The target is a GAF domain-containing protein from Pseudoxanthomonas composti.

Target sequence: MRFTAVARVTDWSWTALAFHDSLGFGMLPMQQLVLEDTICNEIRQHRQSVIFGHASADAVYSTHRVPGLYGFESYLSIPIITPEGAFFGTLCALDREPKVFSADFILQVESEARWIGTQVGGLLGKPDQR

Starting minibinder sequence: HLTREEVGKALIPETLLDEGLRDGGEEEALRRVREYLVSIGEADEDMSREEVERRIAEAFAILSRWLYSLFNQ

The predicted pose of the binder on its target:
């Protein structure tokens, strides 16, 4: 996966808290994307992981606007939810080439996202949910 | 190589930076990160702006290596 990130995703913004970029997106630390131009905005609402290995062949994502916008075929994004149940953001990765994700790998990434949720939960205090 | 403890610790400055930028801009963000570093015994109140920025960059580098390792094993 040539682009990987931890993103803070709010009602207003998608922010790259950290990333590794070997796709050449030219992203900067704390750079924001337009929220509506992200699948992570959909995850903020339904709180389920989005995982597909081949966007152009996927029943749902082959007609979705976002893969074509950024030019990716493989995608994995896992919600980061705090122990209190607050949505923090996503642990995500994408690539321009199709990938196959094993069940064990998905479980590992979901475990990491859960760990992140425990680490950030006390810091935010849920400003958007008051 | 990288432990969950190291990753979790590195996330805190990045999260505080984001929240501070949103709440009060760059000065507020750096104040929050400095305050955190003081609270864990890794700084004093006189830590320079440049040193705070360096620690943020170090945290980012740790997280970037972790993201690469996690998704490219």
């Amino acid at each position: 996966m040539r682009f990987t990130a931890v993103a803070r995703v709010t009602d207003w913004s998608w922010t790259a808290l950290a990333f590794h970029d070997s796709l050449g997106f030219g992203m900067l630390p704390m750079q924001q994307l337009v929220l509506e131009d992200t699948i992570c905005n959909e995850i903020r609402q339904h709180r389920q992981s989005v995982i597909f290995g081949h966007a152009s062949a996927d029943a749902v994502y082959s007609t979705h606007r976002v893969p074509g916008l950024y030019g990716f075929e493989s995608y994995l994004s896992i919600p980061i939810i705090t122990p209190e149940g607050a949505f923090f953001g996503t642990l995500c990765a994408l690539d321009r080439e199709p990938k196959v994700f094993s069940a064990d790998f998905i479980l590992q990434v979901e475990s990491e996202a859960r760990w992140i949720g425990t680490q950030v939960g006390g810091l935010l205090g849920k400003p958007d949910q008051r | 190589h990288l432990t969950r403890e190291e990753v979790g610790k590195a996330l805190i400055p990045e999260t505080l930076l984001d929240e501070g930028l949103r709440d009060g801009g760059e000065e507020e963000a750096l104040r929050r990160v400095r305050e955190y570093l003081v609270s864990i015994g890794e700084a004093d109140e006189d830590m320079s702006r440049e040193e705070v920025e360096r620690r943020i960059a170090e945290a980012f580098a740790i997280l970037s290596r972790w993201l690469y390792s996690l998704f490219n094993q």

Every structure and binding outcome described here was predicted by computation, and none was measured.

The first trial modeled F60L with N72E, and the pair appeared to leave binding unaffected. In the binder's third helix, F60 had rested against the target's A18, F19 and P29, and the smaller leucine kept A18 and P29. The glutamate gave up N72's hydrogen bond to the backbone of target M1. These losses seemed tolerable, but the starting design remained the parent sequence, the best so far and the basis for the next trial.

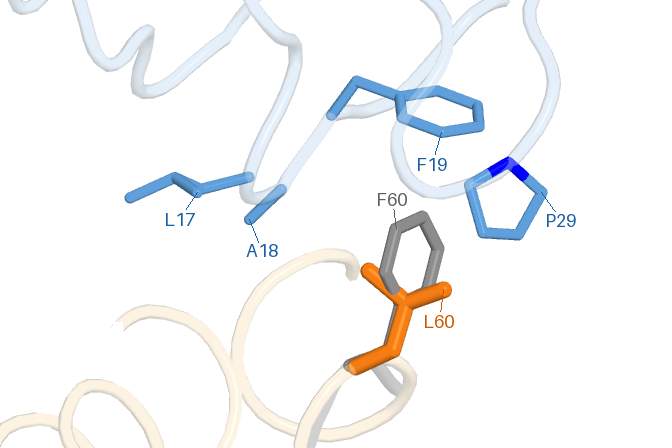
F60L beside target L17, A18, F19 and P29, with the old side chain in gray, the new one in orange and target residues in blue. Throughout, dashed lines are the polar contacts of just the one model drawn; the text goes by what most predictions agree on, which may be fewer bonds.

When L17M and F60Y were made together, predicted binding went down. Binder position 17, in the first helix, touched target M30 with either side chain. Tyrosine kept F60's contacts and added a hydrogen bond to the backbone of target F19. Burying a hydroxyl may have cost more than that bond repaid, though the contacts showed no clear cause.

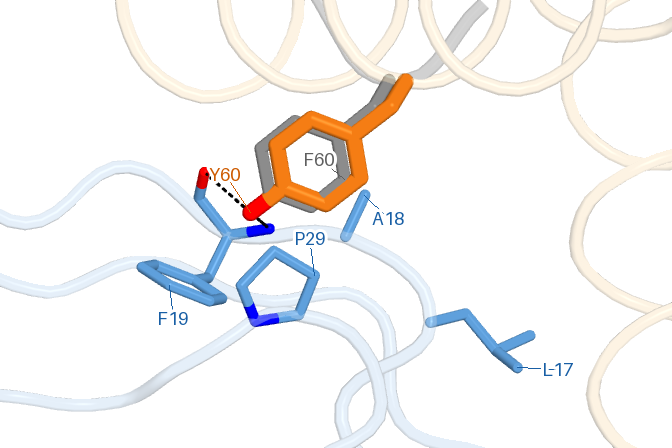
F60Y beside target L17, A18, F19 and P29.

With Y68F and N72T, the computed interaction was undisturbed. Phenylalanine lay against target H20 just as tyrosine had, suggesting that the ring mattered more than its hydroxyl. Threonine made no lasting contact, so the bond from the binder's terminal loop to target M1 again looked dispensable.

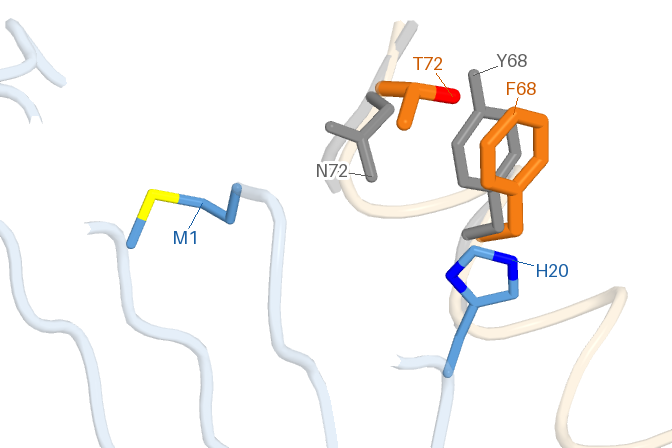
Y68F and N72T with target M1 and H20.

In the L17F and L67Q variant, the binder's predicted hold was weaker. Phenylalanine still met target M30. Binder L67 had sat among target T4, A5, V6, A18 and F19, and glutamine traded the last two for hydrogen bonds to T4 and the A5 backbone. A polar amide in this largely nonpolar patch was the likelier culprit, although the substitutions were not tested separately.

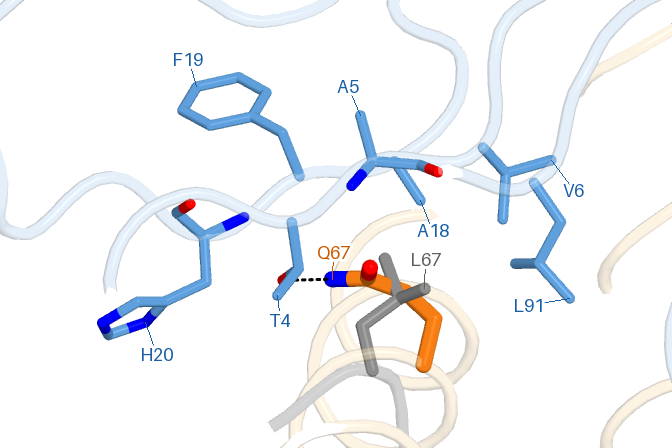
L67Q among target T4, A5, V6, A18, F19, H20 and L91.

W66Y with S69L improved predicted binding. The tryptophan in the third helix had leaned on target V6, L91, E112 and I116. Tyrosine touched only E112 but formed a hydrogen bond to it, and a hydroxyl is a good partner for a carboxylate. Position 69 had no steady target contact before or after, though leucine favors a helix more than serine does. Either substitution could have supplied the gain, and both entered the parent sequence.

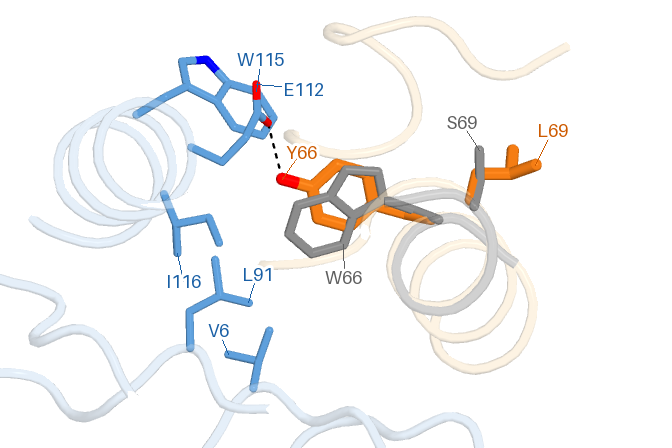
W66Y and S69L with target V6, L91, E112, W115 and I116.

The next trial modeled L17Y, which appeared to make no difference to binding. Tyrosine took over leucine's contact with target M30, and binder F60 picked up target L17. Since an aromatic ring was acceptable at this binder position, suspicion for the earlier L17F and L67Q loss fell more heavily on the glutamine.

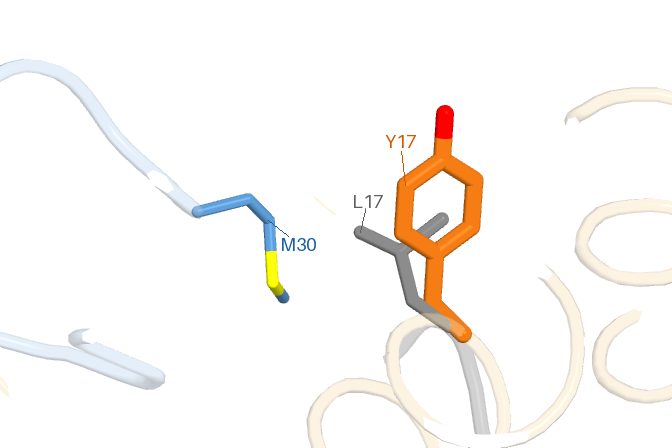
L17Y beside target M30.

When E14M was made, predicted binding stayed put. The glutamate in the first helix had rested on target M30. Methionine touched target L17 instead, while binder D18 came into contact with M30. This looked like an even exchange, with no evident need for a charge at position 14.

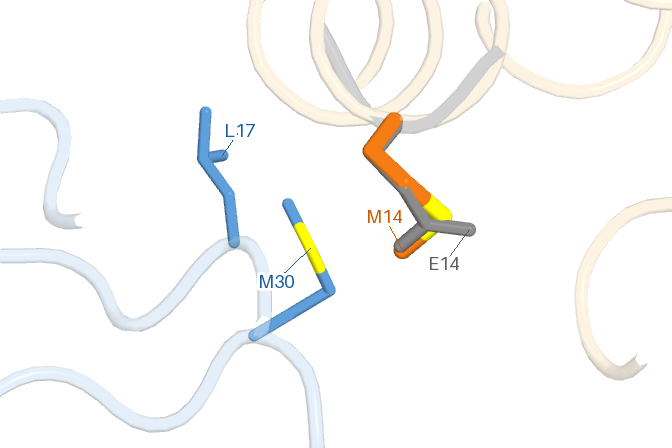
E14M with target L17 and M30.

Due to P13I, the modeled interaction was reinforced. Neither side chain had a steady contact with the target, so the effect was probably indirect. Proline lacks the backbone NH that a helix uses for hydrogen bonding, and replacing it may have let the first helix settle better. Along that helix, L11 reached target W115, while R22 left its unfavorable position near the positively charged target R8 and formed a hydrogen bond to target T15. P13I joined W66Y and S69L in the parent sequence.

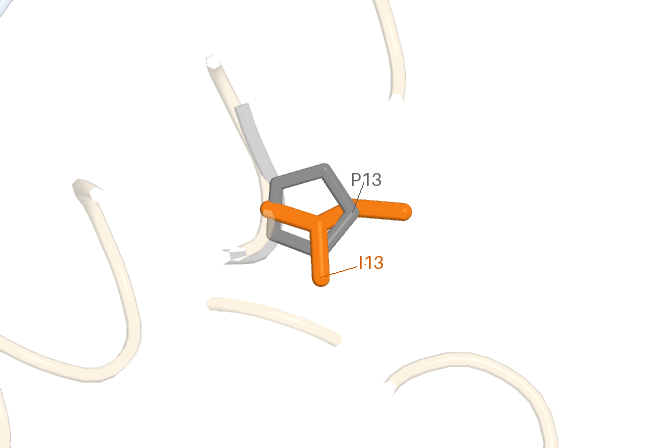
P13I, with no target residue near enough to be drawn.

In the L11W variant, the predicted hold on the target was unchanged. Binder L11 had touched W115, I116 and Q119 on a target helix. Tryptophan kept W115 and I116 and stretched to the strand residues V6 and A18, but binder L67 lost its contact with V6. The large ring may simply have taken space that a neighbor already used.

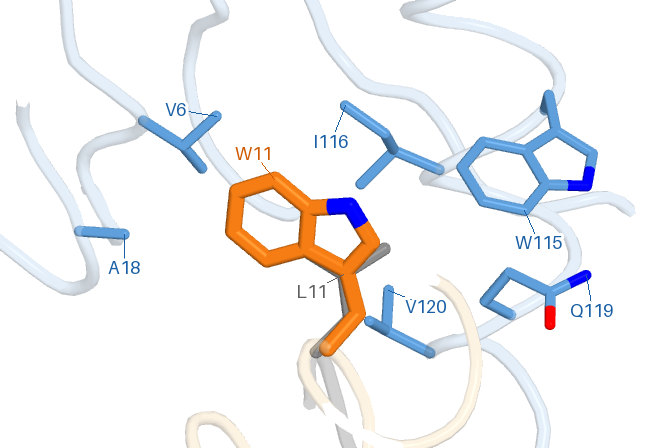
L11W among target V6, A18, W115, I116, Q119 and V120.

L17M with D18E had no clear effect on predicted binding. Methionine stayed on target M30, and the longer glutamate extended from target L17 to R8, T15 and M30. Against that, binder E19 lost its salt bridge to R8, and R22 lost its hydrogen bonds to target S13 and T15, so gains and losses may have canceled. The tolerance of L17M here also pointed to F60Y as the likelier cause of the second trial's decline.

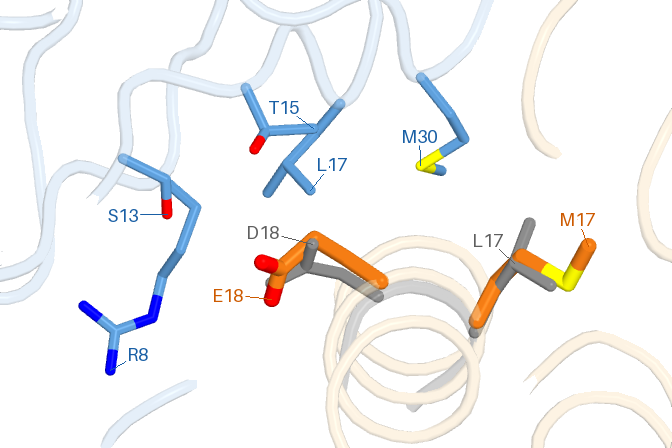
D18E and L17M with target R8, S13, T15, L17 and M30.

The following trial modeled R4K, and binding appeared unaffected. Near the start of the binder, arginine had formed a salt bridge with target E112 and lain against W115. Lysine kept the W115 contact and the positive charge but not the bridge, which suggested that this particular ion pair was not essential.

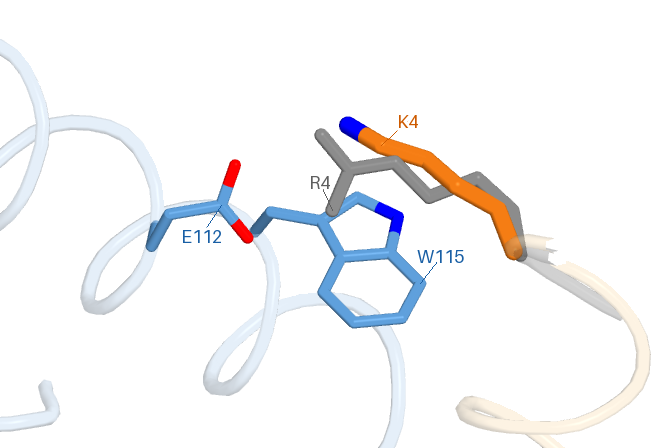
R4K with target E112 and W115.

When S64K was made, computed binding held steady. The serine in the third helix had formed a hydrogen bond to the backbone of target F19, whereas lysine rested against H20. Contact along the longer side chain may have offset the lost bond, or the bond may have been worth little.

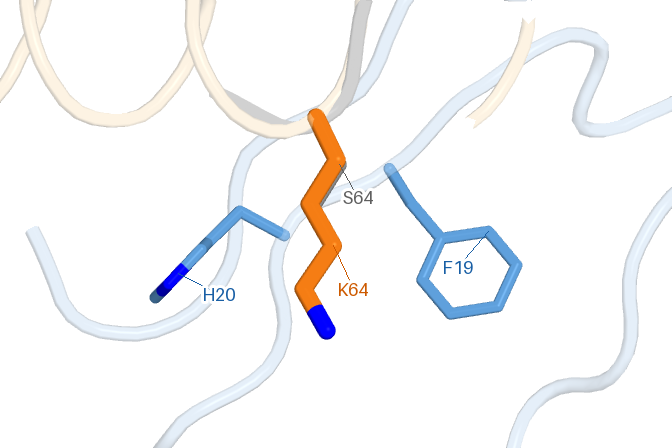
S64K with target F19 and H20.

Due to E14D and T15I, the predicted interaction was undermined. Aspartate still touched target M30, and isoleucine kept the threonine's contacts with target F88 and L123 while adding V120. That added nonpolar contact did not explain a decline. Aspartate's poor helix propensity, or the return of binder R22 toward target R8, might have contributed, but neither substitution could be singled out.

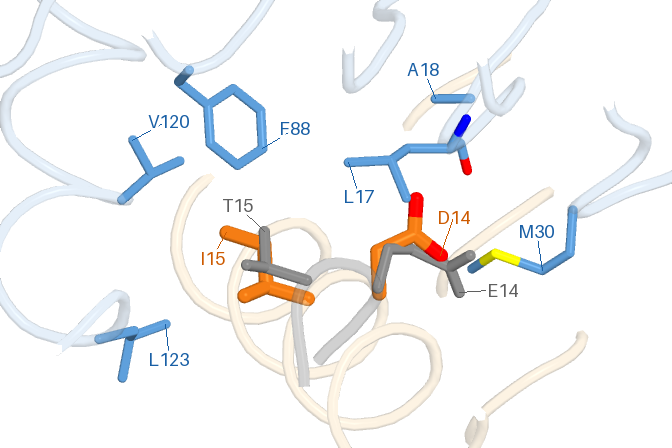
T15I and E14D with target L17, A18, M30, F88, V120 and L123.

In the D18N variant, the binder's modeled grip was about the same. The neutral amide kept aspartate's contact with target L17 and added M30. Binder R22 lost its hydrogen bonds to target S13 and T15, as it had in the variant carrying D18E. Aspartate may therefore have helped to position that arginine, though the arrangement seemed to matter little.

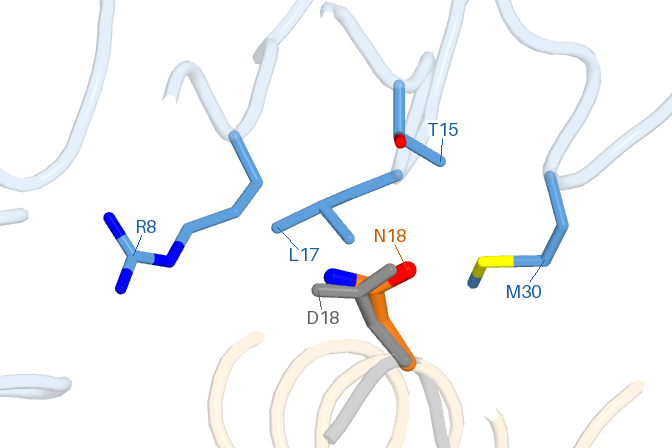
D18N with target R8, T15, L17 and M30.

R4V with L67Y weakened predicted binding. Valine stayed on target W115 without the salt bridge to E112. Tyrosine left target T4, A5, A18 and F19, kept V6, and turned toward L91, E112 and I116. It formed a hydrogen bond to E112, while binder Y66 lost its own. Because R4K had shed the salt bridge harmlessly, L67Y was the stronger suspect. Both replacements tried for L67 abandoned A18 and F19, suggesting that leucine's fit there mattered.

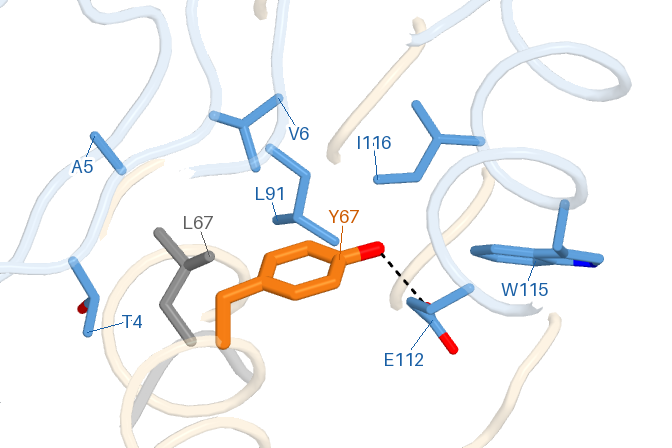
L67Y among target T4, A5, V6, L91, E112, W115 and I116.

Another trial modeled F71L with N72Y, and binding appeared to be unaltered. Binder F71 had filled a pocket lined by target M1, T4, L76, L91, A93, F105 and V109. Leucine kept most of that packing, losing F105 and meeting M1 through a hydrogen bond between backbones. Tyrosine at 72 only grazed target M1 and R2. A smaller nonpolar side chain thus seemed adequate for the pocket.

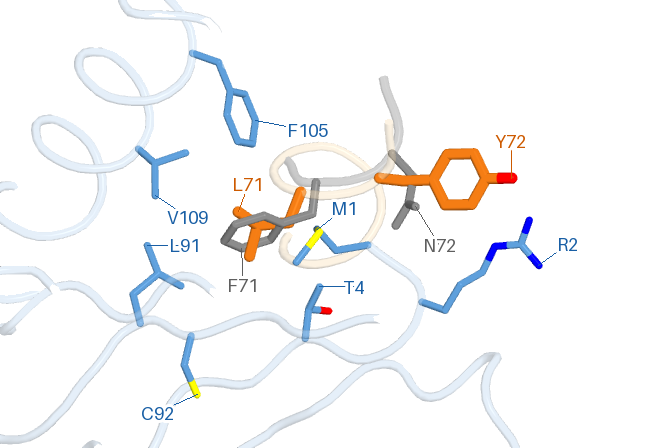
F71L and N72Y with target M1, R2, T4, L91, C92, F105 and V109.

When L16H was made, predicted binding neither rose nor fell. Leucine and histidine both just brushed target L123. This position in the first helix lay at the fringe of the interface, which probably explained why a more polar side chain was accepted.

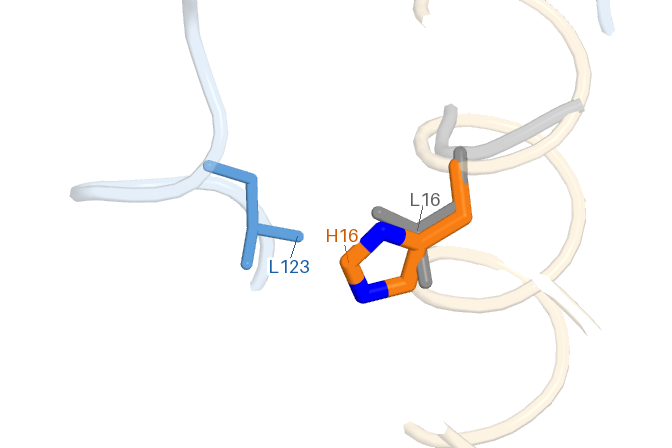
L16H beside target L123.

With L11M, the computed interaction was essentially undisturbed. The flexible methionine kept target I116 and exchanged W115 and Q119 for V6, F88 and V120. As with tryptophan, a different set of mostly nonpolar contacts seemed to serve about as well as leucine's.

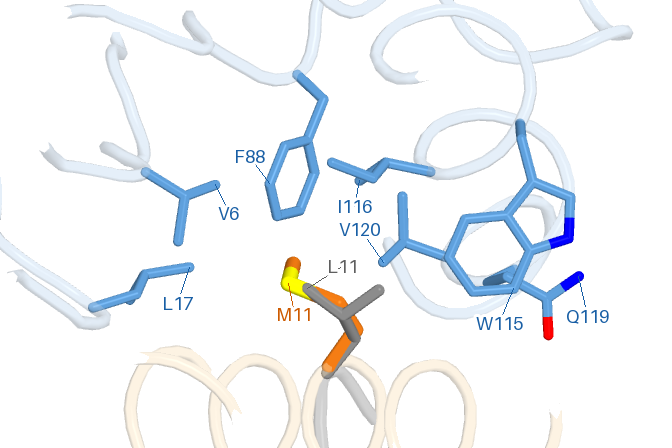
L11M among target V6, L17, F88, W115, I116, Q119 and V120.

The best design overall carried P13I, W66Y and S69L. It was predicted to bind far better than the starting design, with a confidently modeled interface.

Final sequence: HLTREEVGKALIIETLLDEGLRDGGEEEALRRVREYLVSIGEADEDMSREEVERRIAEAFAILSRYLYLLFNQ

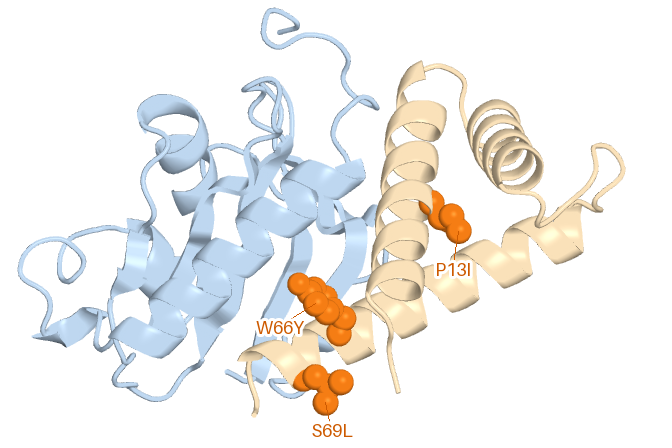
The final complex, with the target in pale blue, the binder in pale orange and side chains that differ from the start as orange spheres.

For this target, the predictions favor a binder whose third helix lays nonpolar side chains across the strands. That means leucine at 67 against target T4, A5, V6, A18 and F19, phenylalanine or leucine at 60 by A18 and P29, and either of those at 71 in the pocket around L76, L91 and V109. They also favor tyrosine at 66, bonded to target E112, together with leucine at 69.

In the first helix, the predictions favor isoleucine over proline at 13, even though that position makes no steady target contact. Position 11 accepts several large hydrophobic side chains against target I116, and position 17 is similarly flexible beside M30. The polar contacts of binder R4, S64 and N72 appear replaceable.

The predictions argue most clearly against glutamine or tyrosine at 67, and more tentatively against tyrosine at 60 and the combination of E14D and T15I, though all were tested only in pairs of substitutions. Extra contacts alone were a poor guide to predicted binding, and a new hydrogen bond did not appear to make up for leaving the target's nonpolar patch around A18 and F19.